# Fitting a minibinder to the helical face of HPr

A methionine sits in the middle of this site, on a short helix that also presents isoleucine and leucine side chains, with polar residues around the rim. The target is HPr from Leptotrichiaceae, the phosphocarrier protein of the phosphotransferase system, and its partner is a helical, 94-residue minibinder.

Target sequence: MNKIKVKVLNEQGIHARPSTKICAITNKFSGNVFFRCDGENYDAKNIMTILLIGLEKGREFEIIADSGNEKEEMDLLNSLQRLIEIEQFN

Starting binder: GEEERREVTREARRELRRFQRRARANGEEELLRRFQQILLEAGERGDSPEETLAKLLAVASTPEQREAAAVLVRFVAGAGNDAAFRIAREALAQ

The two are predicted to dock like this:
């Protein structure tokens, strides 16, 4: 199991299109993926769940990846960090 | 204005969270799975809010499920999208 902390930087936050892009990445991952914020874990493979968190610009949260394979976990986390913080869903 | 839209969005989000919890408690996992699949496909295909609503309503069998479908369409088009907000409001007035 590995985790990273990320921050939402895009103006519109994590709405439908960002959530679709997140799920395109997380649905290829063999293990469990969670977004953790406000003390709660949310299944990041479920687009409805991601949409309903309400992750707006400036929010910080953790991404937790657990497959039993450290390389897969870190590759997933790095891909999501790039999408969220570098590409900002563009 | 903008603050009113954010407040309406927060209220809709709370309502959908309660709906999701009740659906799980009532054993309606298949309904939730169908909603998720419709939303994912809509994002991949670029479905309009109207197309997405029609698909959600086709699998919604109770008034509560139909209301949840209408509220959910707002999030398919993106938070603050005036067209999706109008579509959801009009559907609920029917």
């Amino acid at each position: 199991m590995n985790k990273i902390k990320v921050k939402v930087l895009n103006e519109q936050g994590i709405h439908a299109r960002p959530s679709t892009k997140i799920c395109a990445i997380t649905n290829k991952f063999s293990g469990n993926v969670f977004f953790r914020c406000d003390g709660e874990n949310y299944d990041a493979k479920n687009i409805m769940t991601i949409l309903l968190i309400g992750l707006e610009k400036g929010r910080e949260f953790e991404i937790i990846a657990d497959s039993g394979n450290e390389k897969e976990e870190m590759d997933l986390l790095n891909s999501l960090q790039r999408l969220i913080e570098i590409e900002q869903f563009n | 204005g903008e603050e009113e839209r954010r407040e309406v969005t927060r209220e809709a989000r709370r309502e959908l969270r309660r709906f999701q919890r009740r659906a799980r408690a009532n054993g309606e996992e298949e309904l939730l799975r169908r909603f998720q699949q419709i939303l994912l496909e809509a994002g991949e295909r670029g479905d309009s809010p109207e197309e997405t609503l029609a698909k959600l309503l086709a699998v919604a069998s109770t008034p509560e499920q139909r209301e949840a479908a209408a509220v959910l369409v707002r999030f398919v088009a993106g938070a603050g999208n005036d067209a999706a907000f109008r579509i959801a409001r009009e559907a609920l007035a029917q």

All structures and binding effects here are computed, and confirming them would take experiments. Each design is built on, and compared with, the best one so far, which I call the baseline.

## Binder helix 4 and the edge of helix 1

Val76Phe gives a predicted gain in affinity. On binder helix 4, valine only grazes target Ala16, whereas phenylalanine rests against it, probably because the ring reaches farther. Binder Gln36 also picks up target Ile47, while binder Phe75 loses its packing with target Leu51. The edit is kept.

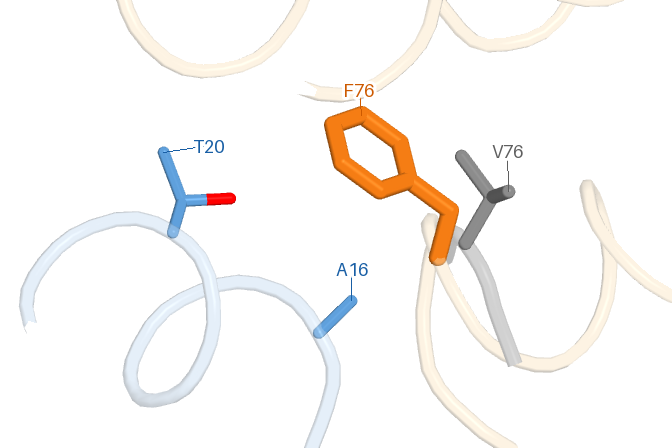
Val76Phe beside target Ala16 and Thr20, with the old side chain in gray, the new one in orange and target residues in blue. Dashes in these pictures mark polar contacts in a single prediction; the discussion ignores those that don't recur across predictions.

With Leu72Ile, the modelled interface becomes stronger. Either side chain at this helix 4 position lies against target Met48, so the contacts don't explain the difference. Ile72 joins the baseline.

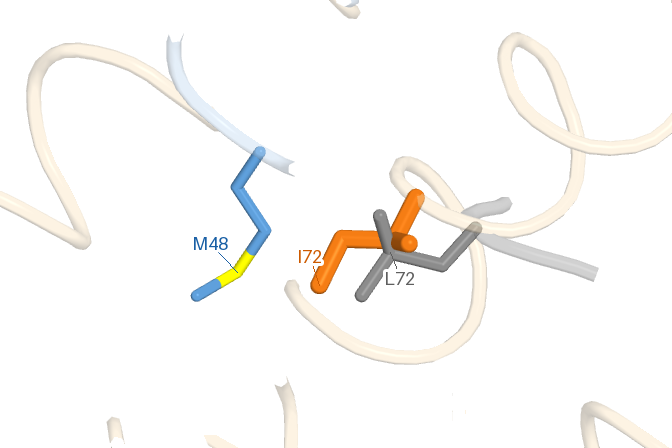
Leu72Ile next to target Met48.

For Arg24Glu with Phe75Leu, we'd expect much stronger binding than the baseline's. On binder helix 1, Arg24 skims target Asn46 and Thr49, and glutamate has no lasting contact. On helix 4, Phe75 brushes target His15, Ala16 and Leu51, and leucine brushes only His15 and Leu51. Binder Phe76 now reaches target Leu51, so a smaller neighbour may let its ring settle, though neither edit can be credited separately. Both carry forward.

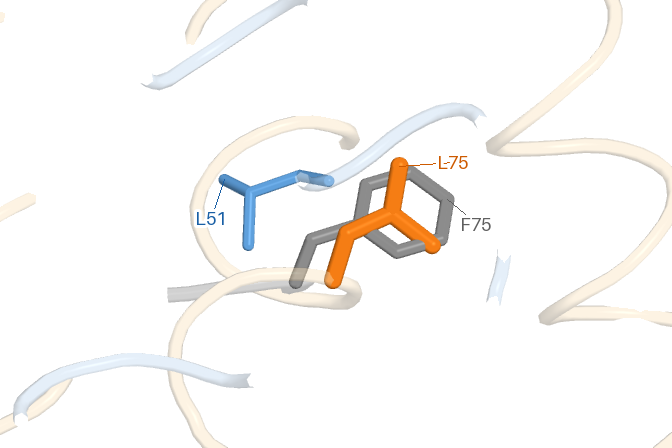
Phe75Leu near target Leu51.

The Leu32Met plus Phe76Met design is predicted to grip far less tightly. On binder helix 2, Met32 touches target Met48 as leucine does. Met76 stays against target Ala16 but lacks phenylalanine's backbone-to-backbone hydrogen bond to it and its contact with target Leu51. A flexible chain may be a poor substitute for a rigid ring, although either edit could be responsible. Neither is kept.

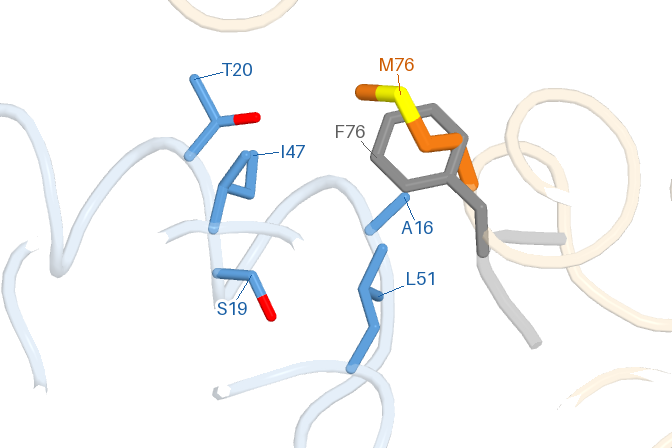
Phe76Met among target Ala16, Ser19, Thr20, Ile47 and Leu51.

## Around target Ile47 and Met48

Together, Gln20Met and Gly43Ala greatly weaken computed binding. Position 20, on binder helix 1, trades a hydrogen bond to target Thr49 for nonpolar contact with Met48. On helix 2, Gly43 lies just within reach of target Arg17 and Thr20, and alanine's methyl presses on that threonine. The lost bond or crowding could be the cost, and this pair alone can't tell us which. The baseline stands.

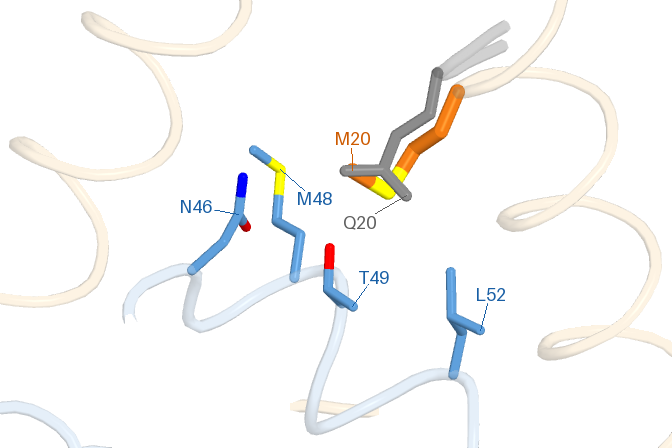
Gln20Met with target Asn46, Met48, Thr49 and Leu52.

Relative to the baseline, Gln20Leu with Gln36Tyr is expected to bind far worse. Leu20 gives up the bond to target Thr49 and leans on Met48 and Leu52. On binder helix 2, Gln36 hydrogen-bonds to the target backbone at Lys45 and Ile47; tyrosine keeps the Lys45 link but swaps the other for target Asn27. Binder Leu40 also comes away from target Cys23 and Ile47, suggesting that the bulky ring displaces this helix. Both edits are dropped.

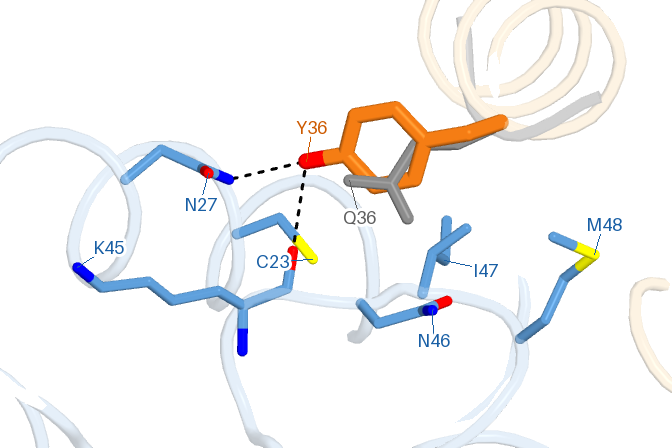
Gln36Tyr with target Cys23, Asn27 and Lys45 through Met48.

Leu39Met brings a predicted loss of affinity and is set aside. Both side chains reach from binder helix 2 to target Ile47 and Met48, and binder Phe76 even adds contact with Ile47. The contacts offer no clear cause, though methionine's flexibility may make it costlier to hold in place.

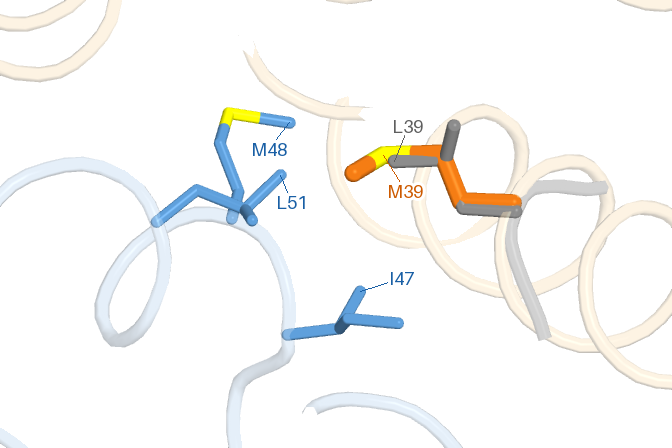
Leu39Met facing target Ile47, Met48 and Leu51.

Under Gln36Asn, the modelled interface becomes weaker. The shorter amide hydrogen-bonds to target Asn46 and the backbone of Ile47 and Met48, but no longer to Lys45. Binder Arg13 meanwhile loses its bond to the backbone of target Leu52 and meets Gly54. Glutamine stays, and I infer that its reach suits this spot better than asparagine's new bonds do.

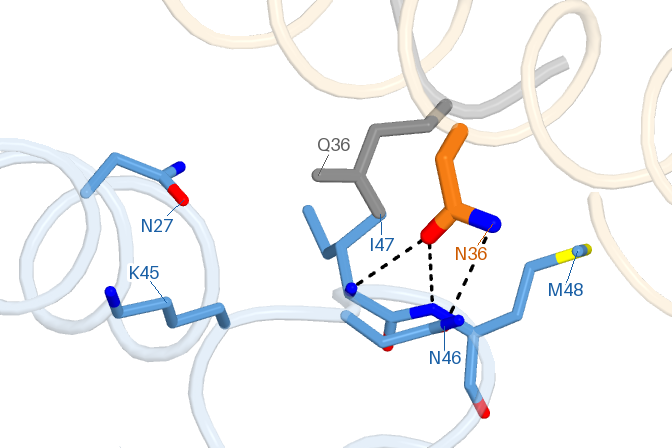
Gln36Asn beside target Asn27 and Lys45 through Met48.

For Gln20Trp plus Gln36Val, we'd expect binding far below the baseline's. Tryptophan covers target Met48 and Leu52 without bonding to Thr49. Valine's side chain cannot hydrogen-bond and scarcely reaches target Asn46, Ile47 and Met48. Binder Leu32 and Phe35 also lose target Met48, so the damage plausibly involves both polar anchoring and packing. The pair is discarded.

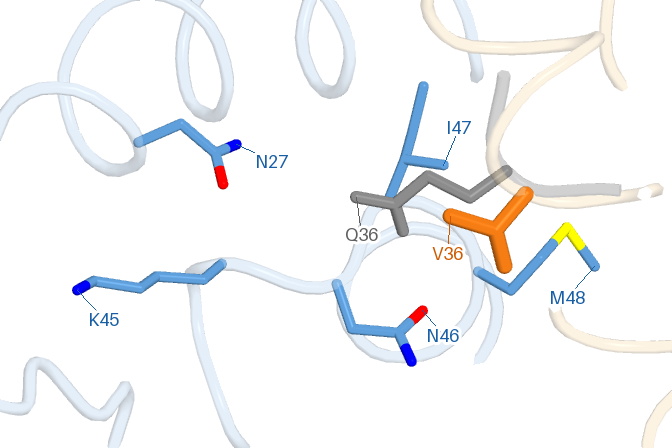
Gln36Val near target Asn27 and Lys45 through Met48.

## The binder's aromatic contacts

The Phe35Tyr and Phe76Tyr form is predicted to hold the target much less tightly. Position 35, on binder helix 2, retains target Met48. Tyr76 keeps the packing and backbone bond with target Ala16 and adds a hydrogen bond to Thr20, but loses Leu51. Hydroxyls are costly to strip of water, which may matter at either position. Both phenylalanines remain.

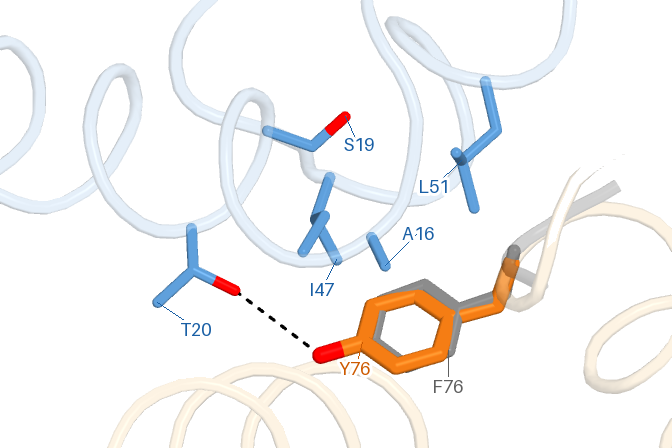
Phe76Tyr with target Ala16, Ser19, Thr20, Ile47 and Leu51.

Combining Phe35Gln with Leu39Phe sharply weakens predicted binding, and neither is adopted. In the baseline, both binder residues meet target Met48, and Leu39 also meets Ile47. The edited binder can't be placed reliably on the target, so blaming the polar amide or the larger ring would be a guess.

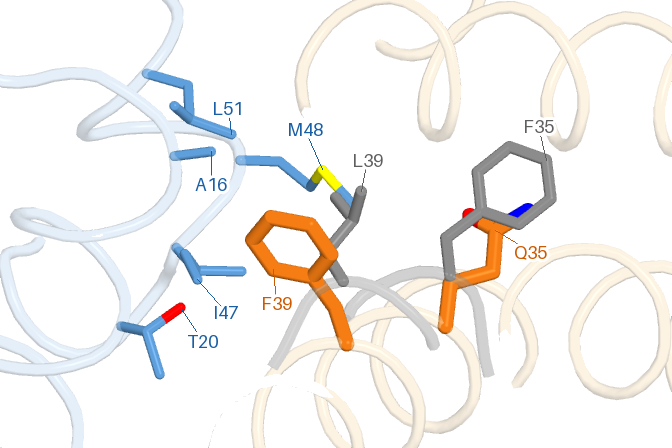
Leu39Phe and Phe35Gln with target Ala16, Thr20, Ile47, Met48 and Leu51.

## A binder loop and the charged rim

Compared with the baseline, Asp47Leu is expected to bind about the same. Neither residue at this binder loop position makes steady contact with the target, which probably explains why removing the charge matters so little. The baseline keeps aspartate.

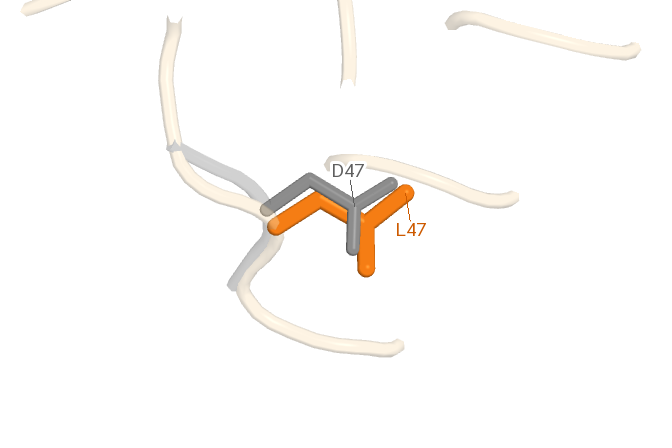
Asp47Leu, with no target residue close enough to draw.

Arg17Lys comes with a large predicted loss of affinity. On binder helix 1, lysine preserves arginine's contact with target Leu52 and adds a salt bridge to Glu40. Binder Arg13 releases the backbone of target Leu52 while gaining contact with Gly54 and a salt bridge to Glu56. These shifts don't account for so large a drop, a reminder that new charge pairs guarantee nothing. Arginine stays.

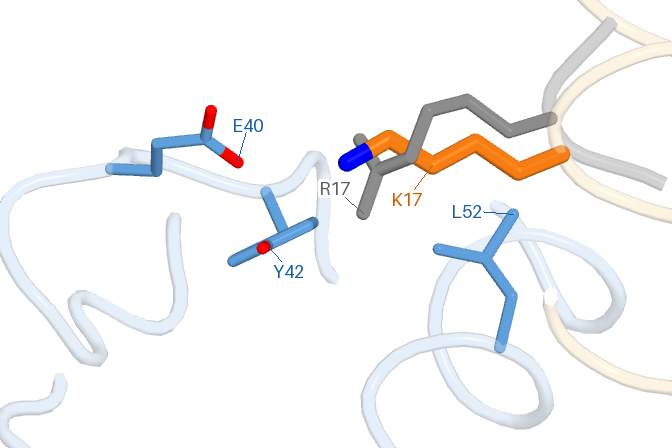
Binder Arg17Lys beside target Glu40, Tyr42 and Leu52.

## From target Ala16 across to Leu52

With Leu32Phe and Phe76Trp, the computed interface becomes much weaker. Phe32 still meets target Met48. Trp76 touches target Ala16 and Ile47, but the Leu51 contact and the backbone bond to Ala16 are gone. Binder Gln20 and Phe35 also lose target Thr49 and Met48, respectively. The larger side chains may wedge the surfaces apart, and neither is retained.

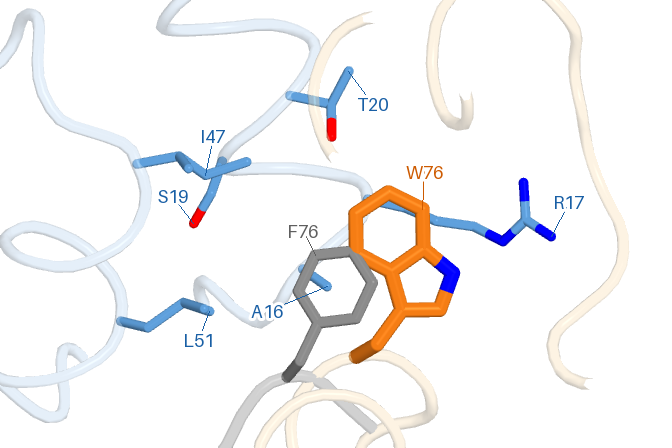
Phe76Trp among target Ala16, Arg17, Ser19, Thr20, Ile47 and Leu51.

For Gln36Arg, we'd expect weaker binding than the baseline's. Arginine lies along target Asn46, Ile47 and Met48 without glutamine's bonds to the backbone, and binder Leu32 and Ile72 part from Met48. The long, charged side chain seems to fit less well than the neutral amide, which stays.

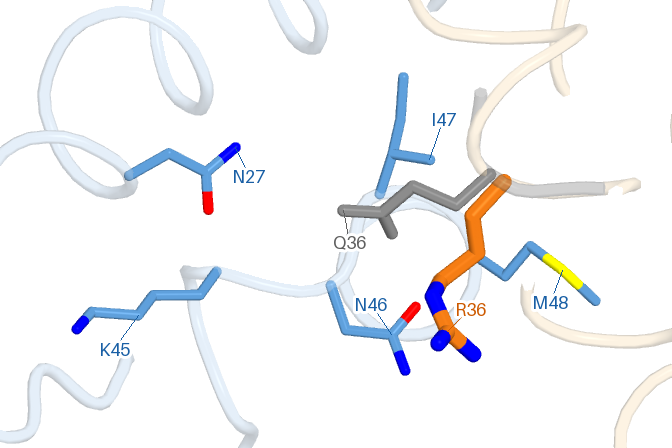
Gln36Arg with target Asn27 and Lys45 through Met48.

The design with Gln20Met alone is predicted to grip about as tightly as the baseline. Nonpolar contact with target Met48 and Leu52 apparently offsets the lost bond to Thr49. This points to Gly43Ala, alone or in combination, as the problem in the earlier pair. Binder Arg13 also loses its bond to target Leu52 here, so that loss need not be costly. The edit is not carried forward.

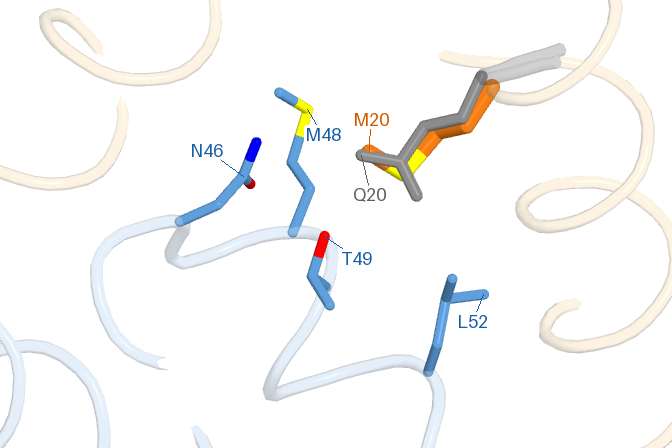
Gln20Met beside target Asn46, Met48, Thr49 and Leu52.

Arg13Tyr weakens modelled binding. On binder helix 1, arginine both lies against target Leu52 and hydrogen-bonds to its backbone, whereas tyrosine only rests on Leu52 and Gly54. Binder Ile72 also loses target Met48. The ring's shape or the missing charge may matter as well as the bond, and arginine is retained.

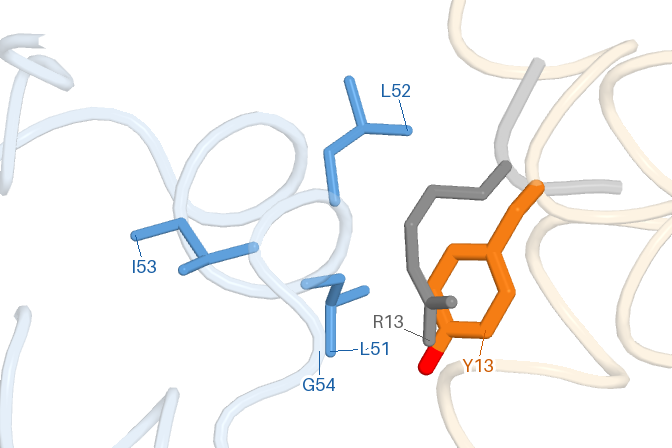
Arg13Tyr near target Leu51, Leu52, Ile53 and Gly54.

## The whole interface

The best design carries Arg24Glu, Leu72Ile, Phe75Leu and Val76Phe. It is predicted to bind far better than the start, with a confidently modelled interface.

Final binder: GEEERREVTREARRELRRFQRRAEANGEEELLRRFQQILLEAGERGDSPEETLAKLLAVASTPEQREAAAVIVRLFAGAGNDAAFRIAREALAQ

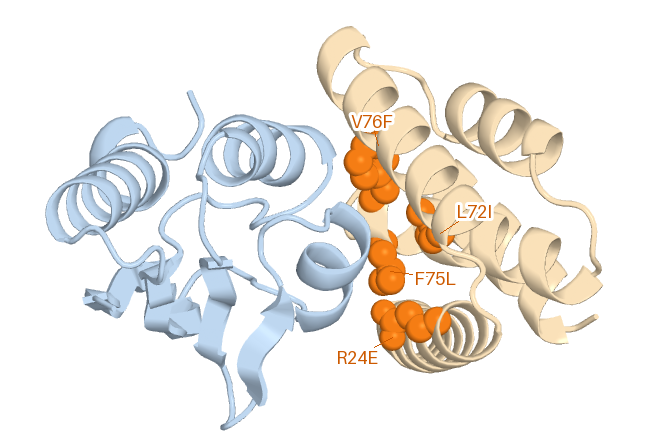
The final complex, with the target in pale blue, the binder in pale orange and side chains that differ from the start as orange spheres.

The predictions favor a close-fitting nonpolar surround for target Ile47 and Met48, made from binder Leu32, Phe35, Leu39 and Ile72, with Leu40 extending to target Thr20 and Cys23. They favor phenylalanine at binder position 76, against target Ala16 and Leu51, and glutamine at 36, bonded to the target backbone. Binder Arg13, Leu16 and Arg17 cover target Leu52, and both arginines outrank their replacements. Binder position 20 accepts glutamine or methionine, and loop position 47 accepts aspartate or leucine.

They argue against methionine at binder position 39 and a shorter or longer side chain at 36. Less certainly, because those edits come in pairs, they also disfavor extra bulk at 32, 39, 43 and 76, and polar groups at 35 and 76. Added hydrogen bonds and salt bridges are not, by themselves, a reason to expect tighter binding.